Engineer: The target is a bacterial NUDIX domain-containing protein, with this sequence: MAEKVYGFVLRDGEEERELLVFEHAGIPEAGLQVPGGTVEVGETPLQAVSREVLEESGLPLGGWEAATTFEANGQLWRCYVTTPAMVLPDTWRCEPLGPERAQGLRFEYRWTPLEGGDELAGAQEEARRAVAAFVAGRGG

The starting antibody Fv, numbered sequentially along its heavy chain (HC) and light chain (LC), is: VH: EVQLQQSGTVLARPGTSVKMSCKASGYTFTNDTMHWVKQRPGQGLEWIGSIYTGNGKTNYKQKFKGKAKLTAVTSASTAYMEVNSLTNEDSAVYYCTRTDFGGRSEYWGQGTLVTVSA VL: DIQMTQTTSSLSASLGDRVTIGCRASQDITNILNWYQQKPDGAVRLLIYYADRLQSGVPSRFSGSGSGTHFSLTISNLEQEDIGTYFCHQFYSLPFTFGSGTKLEIK

Folding the sequences together gives this model.
């Protein structure tokens, strides 16, 4: 069973916590997503999430916490969360590295409320709800 | 050329405050994170905190909260650090350095020596 | 807090030597680690970023390796100008921390 990692990058907005999301430029039907990908041979899941986020967003983020793990699409999904200390841009465009670059894909990043914001594509929306519950639980 | 020019040596008495500056030149002072670093003999470099020049948002290492205050004046391309209630433990060289969003401290100021003595 | 350990505090070597400086993190920091050089006059510069990437303008005799908890900086063909103190630095999580430094001297 393939292992996938997803990086949920958070920031404190003026009124609510926000989640970093991206869209595929010119492919609106792909929906709203968070960066992630397959754990490679010889790589820990933590190393994978750091690598995938760097490749797909251009950001070398640390401080990852494991939030949830569940099965989706015949894969084991490991969802990580971070709230980076450095202030990140409100929007940017990234030409991702790796296989997505060979397909000519470009990612447009923005922020949405972690709760009550725009819905993520497919099973990532279920992952977002689990991450939101994790974040709320540790606040207590 | 990009440069960070820091203010000069300070000789201070215990219990007083010092405010030092870090002036950026050779580029437009925009959307940057300025970090401040303390250096004492032996242990080397210690991160104090950072300020985002776009909106003034700060982060501090816990031991420096309330001890150090970071500010920036964007129109003057200058970041400041004020250290209050000085003791001998505050005698150090203080560096400013800017980082990109990738966490690389490519440019460093020359350091400000602060000496606290009775 | 993440502790960064450089067990060798000083190191003497001859011109032309190959030297390796180690750095260990108290937890997995992936590759979120930089190396800095401080010259005797106090000037600091970035040498290596993201564990193994050479900064623009830095001689290729410098190289970095490692990920997770163990990292190293290698200087091949040591030159007089390489005298100084070398620091590893994690920016994986707050508070950001430096190793205690390794002072390099020429015999």
């Amino acid at each position: 069973m393939a292992e996938k990692v997803y990086g949920f990058v958070l920031r404190d907005g003026e009124e609510e916590r926000e989640l970093l999301v991206f869209e595929h430029a010119g492919i609106p039907e792909a929906g709203l997503q968070v960066p992630g990908g397959t754990v490679e041979v010889g790589e820990t899941p933590l190393q994978a999430v750091s690598r995938e986020v760097l490749e797909e967003s251009g950001l070398p983020l640390g401080g990852w916490e494991a939030a949830t793990t569940f099965e989706a699409n015949g894969q084991l999904w490991r969802c990580y969360v971070t709230t980076p200390a450095m202030v990140l841009p409100d929007t940017w465009r990234c030409e991702p590295l790796g296989p997505e670059r060979a397909q000519g894909l470009r990612f447009e990043y923005r922020w949405t409320p972690l709760e009550g914001g725009d819905e993520l594509a497919g099973a990532q929306e279920e992952a977002r709800r689990a991450v939101a519950a994790f974040v709320a639980g540790r606040g207590g | 050329e990009v440069q960070l020019q820091q203010s000069g040596t300070v000789l201070a008495r215990p219990g007083t405050s010092v405010k030092m500056s870090c002036k950026a030149s050779g580029y437009t002072f925009t959307n940057d994170t300025m970090h401040w670093v303390k250096q004492r003999p032996g242990q080397g470099l210690e991160w104090i905190g950072s300020i985002y020049t776009g909106n003034g948002k700060t982060n501090y290492k816990q031991k420096f909260k309330g001890k150090a205050k970071l500010t920036a004046v964007t129109s003057a391309s200058t970041a400041y650090m004020e250290v209050n209630s000085l003791t001998n433990e505050d005698s150090a060289v203080y560096y400013c350095t800017r980082t990109d969003f990738g966490g690389r401290s490519e440019y460093w100021g020359q350091g400000t020596l602060v000496t606290v003595s009775a | 807090d993440i502790q960064m350990t450089q067990t060798t505090s000083s190191l003497s070597a001859s011109l032309g030597d190959r030297v390796t400086i180690g750095c260990r993190a108290s937890q997995d920091i992936t590759n979120i680690l930089n190396w800095y050089q401080q010259k005797p006059d106090g000037a600091v510069r970035l040498l290596i970023y993201y564990a193994d990437r050479l900064q623009s303008g830095v001689p290729s005799r410098f190289s970095g390796s490692g990920s997770g908890t163990h990292f190293s900086l290698t200087i091949s063909n040591l030159e007089q100008e390489d005298i100084g103190t070398y620091f590893c630095h994690q920016f994986y999580s707050l508070p950001f921390t430096f190793g205690s430094g390794t002072k390099l001297e020429i015999k």

Analyst: Every structure here, and every verdict on whether binding rises, falls or holds, is computed rather than measured.

Engineer: Does LC F91A make the antibody less effective at binding the target?

Analyst: Yes, it is predicted to be far less effective. F91, in CDR-L3, only grazes the target's P60 and M86, yet with alanine the antibody has no reliable placement on the target. Such light contact hardly explains the loss, so the ring may also support the surrounding binding loops. The starting design remains the running best.

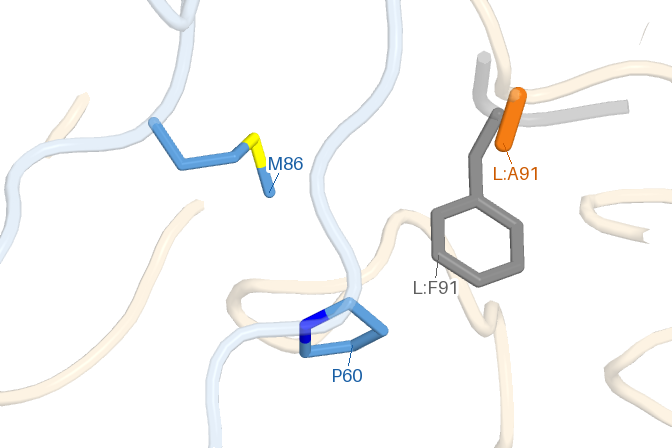
LC F91A beside target P60 and M86, with the old side chain in gray, the new one in orange and target residues in blue. Only one of the repeated predictions is pictured each time, with dashes for its possible hydrogen bonds; a bond that most other predictions lack is treated as absent in the text.

Engineer: Would LC I32L hurt how the antibody sticks to the target?

Analyst: No, it should help. Isoleucine at this CDR-L1 position rests against P60 in a target loop. Leucine keeps that contact and reaches target L61 too, while LC F91 settles against P60. Leucine is just as hydrophobic but branches farther from the backbone, which may give a snugger fit in this setting. The design with I32L becomes the running best.

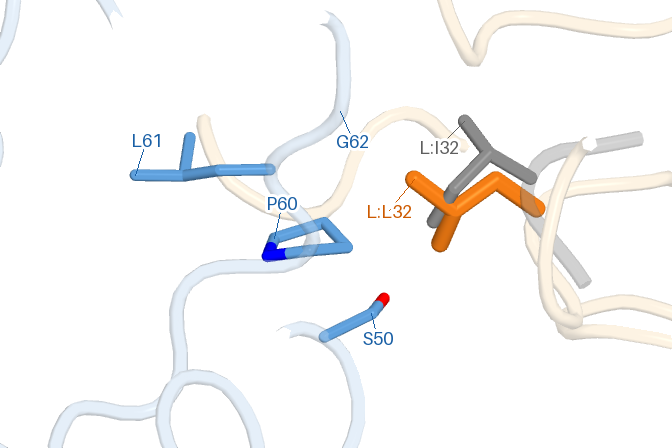
LC I32L with target S50, P60, L61 and G62.

Engineer: After HC T33Y, does the antibody bind more or less avidly?

Analyst: Far less avidly, the prediction suggests. T33 in CDR-H1 has no consistent contact with the target, and the tyrosine version yields no dependable model of the complex. A large ring may be hard to accommodate there, though there are no new contacts to check that against. Threonine stays.

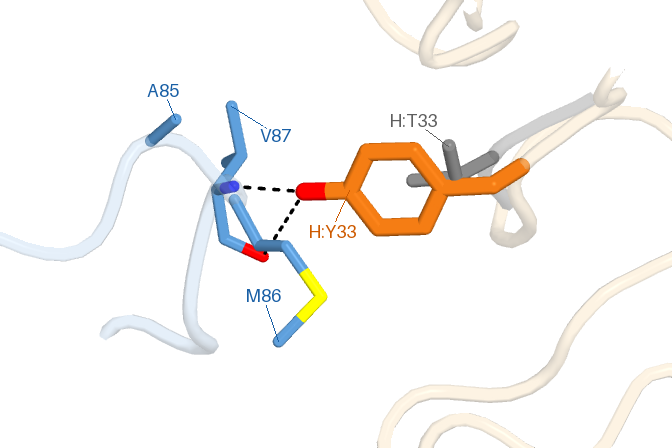
HC T33Y near target A85, M86 and V87.

Engineer: Will HC G102I let the antibody engage the target more strongly?

Analyst: No, much less strongly, by prediction. G102 in CDR-H3 just brushes target P60, and with isoleucine the binding arrangement becomes uncertain. Glycine takes little room and allows backbone shapes that a branched residue resists, and either property could matter here. The running best is unchanged.

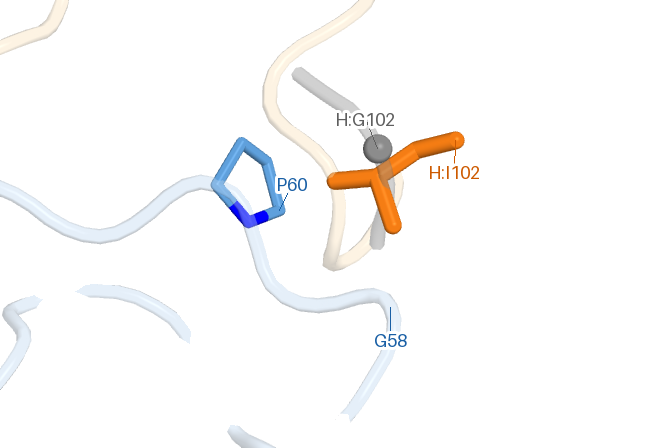
HC G102I near target G58 and P60.

Engineer: Explain what LC F96Y does to binding.

Analyst: It is predicted to enhance binding. F96 in CDR-L3 has no lasting contact with the target, whereas tyrosine lightly touches target A85. Meanwhile HC F101 loses its contact with target V87. The added hydroxyl may suit the edge of that target loop, but no hydrogen bond appears, and the contacts don't really account for the gain. F96Y joins I32L in the running best.

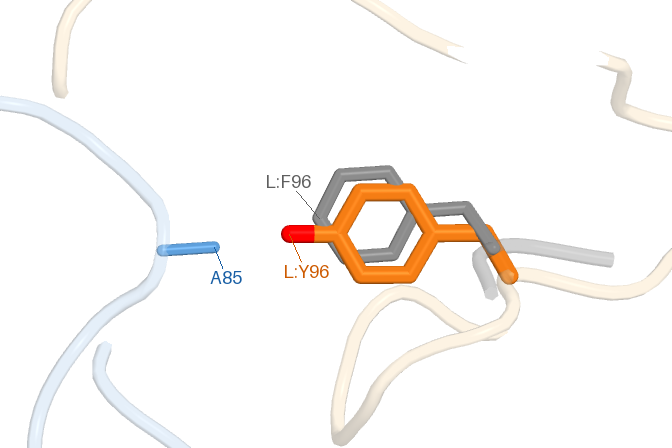
LC F96Y beside target A85.

Engineer: With LC Y96 in place, does HC T33Y sacrifice binding strength?

Analyst: Yes, predicted strength drops, though less steeply than before. Where threonine makes no regular contact, tyrosine now lies against target M86 and hydrogen-bonds to the backbone of V87. However, LC D28 loses a hydrogen bond to target T44, and LC Y92 no longer nestles against target W64. The ring may win its own contacts by nudging the antibody out of position elsewhere. The change is dropped.

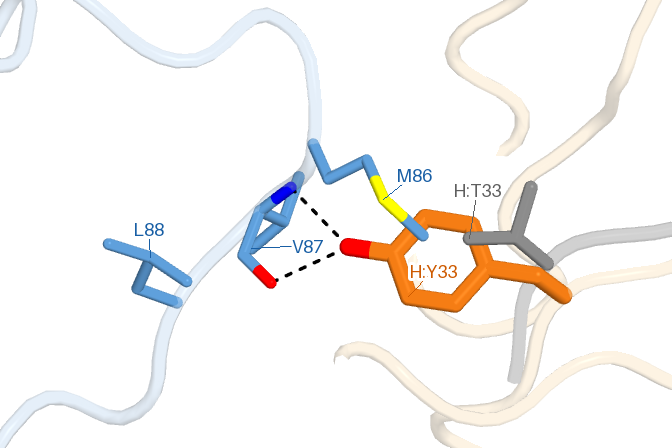
HC T33Y with target M86, V87 and L88.

Engineer: Does HC M34I make the antibody a less effective binder?

Analyst: No, it is expected to be about equally effective. Neither residue at this CDR-H1 position keeps contact with the target. The position usually faces into the antibody's core, where one hydrophobic side chain can often replace another. The hydrogen bond from LC D28 to target T44 disappears here too, suggesting that it is dispensable. The running best keeps methionine.

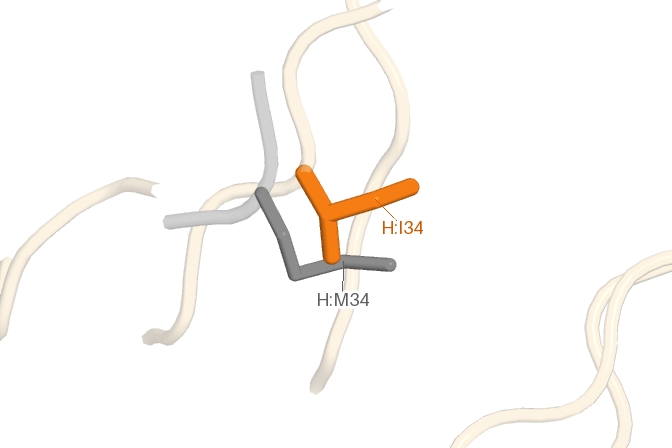
HC M34I, with no target residue close enough to be drawn.

Engineer: Would LC Y92S weaken the antibody's hold on the target?

Analyst: Yes, it's predicted to weaken it severely. Y92 in CDR-L3 lies along the target loop at G62, G63 and W64. Its backbone hydrogen-bonds with that of G63, and it also hydrogen-bonds to the backbone of W64. With serine, no convincing bound arrangement emerges. Glycines leave a loop's backbone exposed for a flat ring to cover, and serine presumably offers neither the surface nor the reach. Tyrosine stays.

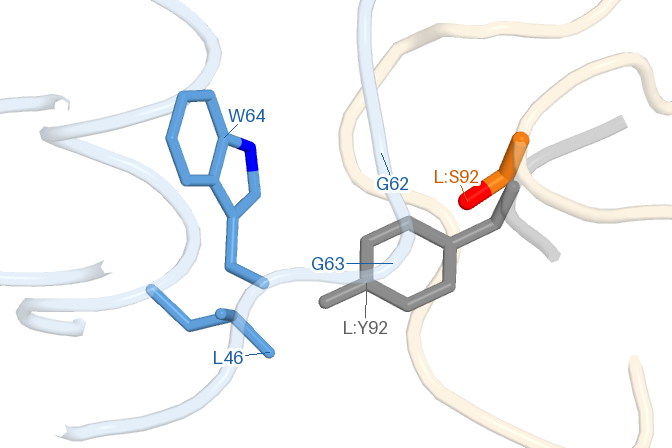
LC Y92S with target L46, G62, G63 and W64.

Engineer: If HC G102I is made in the current running best, is binding more or less avid?

Analyst: Much less avid in the prediction, once again. This time isoleucine sits against target P60, which glycine only skims. Its neighbour HC F101 leaves target L88 and P89 for L59, and LC Y92 picks up target L46. The added bulk seems to rearrange CDR-H3 at a cost that the new contacts don't repay. Glycine is kept.

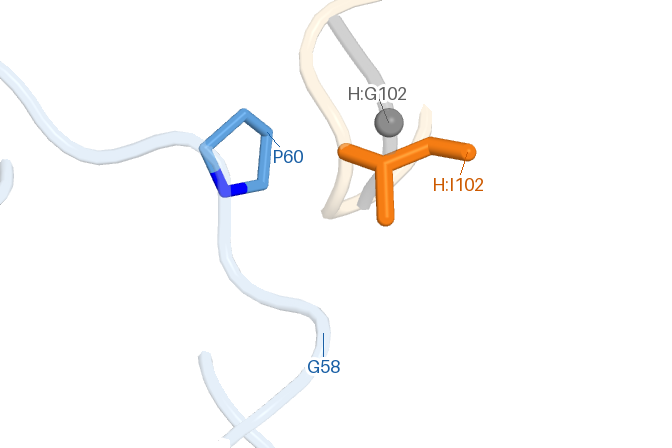
HC G102I shown against target G58 and P60.

Engineer: Will LC F91V give stronger engagement?

Analyst: No, the modelled engagement is far weaker. In the running best, F91 presses against target P60, and valine falls short of the target. LC Y50 also loses target L54, and LC Y92 loses its close fit against target W64. Since alanine fares badly too, being hydrophobic is apparently not enough. The position seems to need a large ring, both to meet the proline and to brace its neighbours. F91 stays.

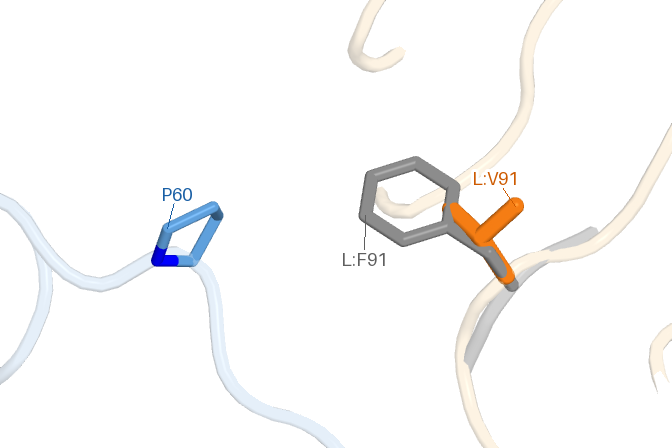
LC F91V near target P60.

Engineer: Explain the effect of LC Y92M on binding.

Analyst: It is predicted to impair binding greatly. Tyrosine's hold on target G62, G63 and W64 gives way to a complex that cannot be modelled with confidence. Methionine is long and hydrophobic, but it has no flat face or hydroxyl. Together with serine, this suggests that neither bulk nor a hydroxyl alone can stand in for tyrosine. The running best stands.

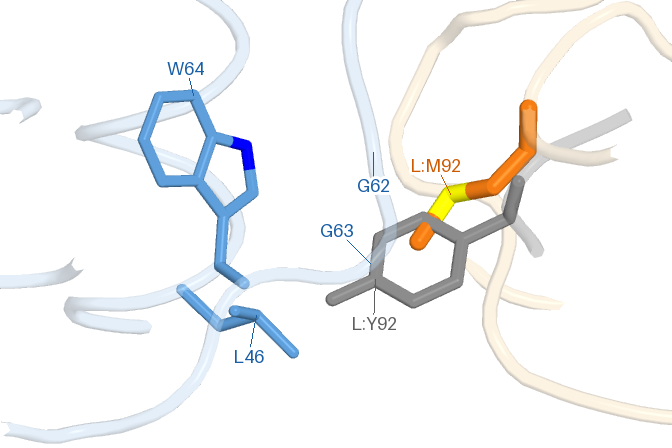
LC Y92M beside target L46, G62, G63 and W64.

Engineer: Does LC T30V cost binding strength?

Analyst: Yes, a great deal of predicted strength is lost. T30 in CDR-L1 sits against L46, Q47 and S50 on a target helix and hydrogen-bonds to S50. Valine has nearly the same shape and touches the same residues, but its methyl in place of the hydroxyl cannot form that bond. LC D28 also loses its bond to target T44, and LC Y92 its snug contact with target W64. The hydroxyl probably satisfies the serine and helps hold the light chain in register. Threonine is retained.

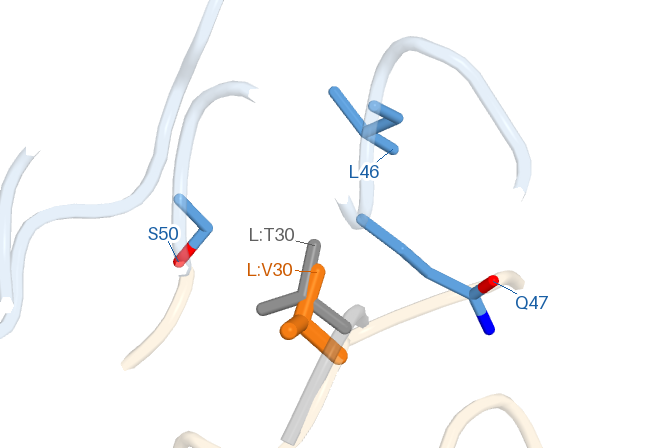
LC T30V with target L46, Q47 and S50.

Engineer: Does LC N31F leave the antibody less effective at binding?

Analyst: No, it is predicted to be more effective. N31 in CDR-L1 makes only glancing contact with target S50. Phenylalanine spreads across S50, R51 and L54 on the same helix. Leucine and the hydrocarbon stretch of arginine are good partners for an aromatic ring, so the gain plausibly comes from covering surface that asparagine leaves unused. N31F is carried into the running best.

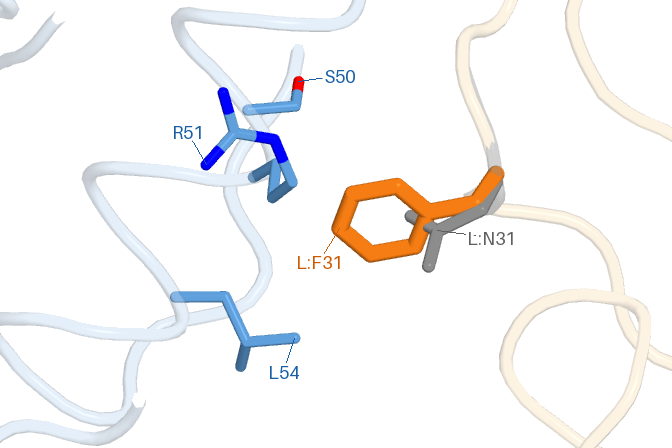
LC N31F with target S50, R51 and L54.

Engineer: Would LC L32I, restoring the starting residue, hurt binding?

Analyst: No, likely no real effect in the prediction. Isoleucine now touches target P60 and L61 just as leucine does, and HC K57 gains a hydrogen bond to the backbone of target A85 without any clear benefit. Leucine's earlier advantage therefore seems to depend on its surroundings, which now include LC F31 and Y96. The running best keeps leucine.

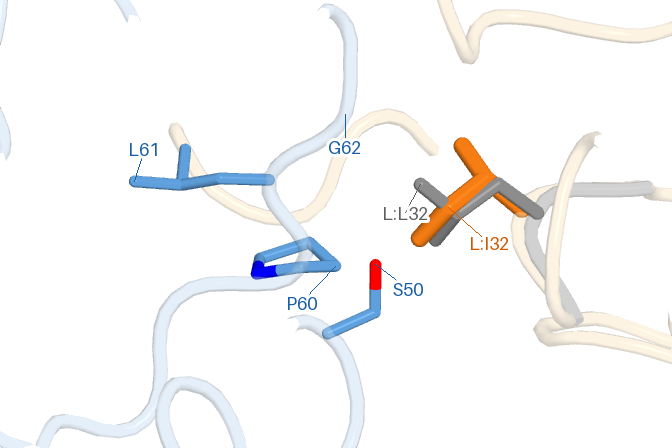
LC L32I with target S50, P60, L61 and G62.

Engineer: Which design is best overall?

Analyst: The one carrying LC N31F, I32L and F96Y. It is predicted to bind far better than the starting design, with a confidently modelled interface. Its sequence is: VH: EVQLQQSGTVLARPGTSVKMSCKASGYTFTNDTMHWVKQRPGQGLEWIGSIYTGNGKTNYKQKFKGKAKLTAVTSASTAYMEVNSLTNEDSAVYYCTRTDFGGRSEYWGQGTLVTVSA VL: DIQMTQTTSSLSASLGDRVTIGCRASQDITFLLNWYQQKPDGAVRLLIYYADRLQSGVPSRFSGSGSGTHFSLTISNLEQEDIGTYFCHQFYSLPYTFGSGTKLEIK

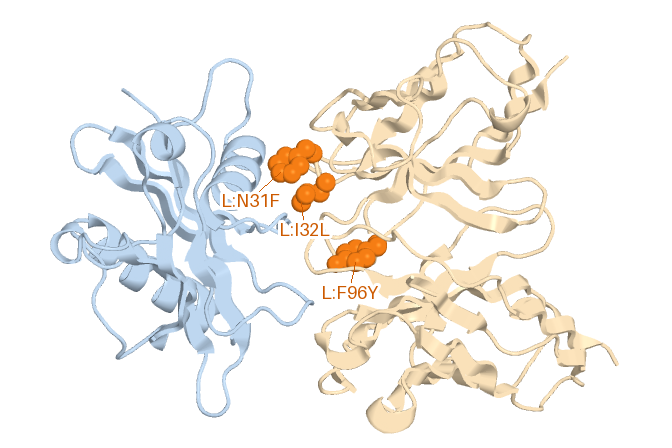
The whole final complex, with the target in pale blue, the antibody in pale orange and the side chains that differ from the start as orange spheres.

Engineer: What does this target want from a binder?

Analyst: The predictions favor an interface carried mostly by the light chain. On the target helix from L46 to L54, they favor a hydroxyl at LC 30 to bond with S50 and an aromatic ring at LC 31 to cover S50, R51 and L54. Target P60 is best surrounded by hydrophobic side chains: leucine or, in the final setting, isoleucine at LC 32, with the rings of LC F91 and Y50. The target loop from G62 to W64 calls for tyrosine at LC 92. Tyrosine is also preferred to phenylalanine at LC 96, for unclear reasons.

LC L94 against target A85, HC Y52 against V87 and HC F101 against L59 round out the modelled interface, though none of them is varied here.

The predictions argue against shrinking LC F91, replacing LC Y92, removing the hydroxyl at LC 30, or adding bulk at HC 33 or HC 102. At those two heavy-chain positions, even side chains that gain target contacts lower predicted binding, so a new contact has to be weighed against what it disturbs.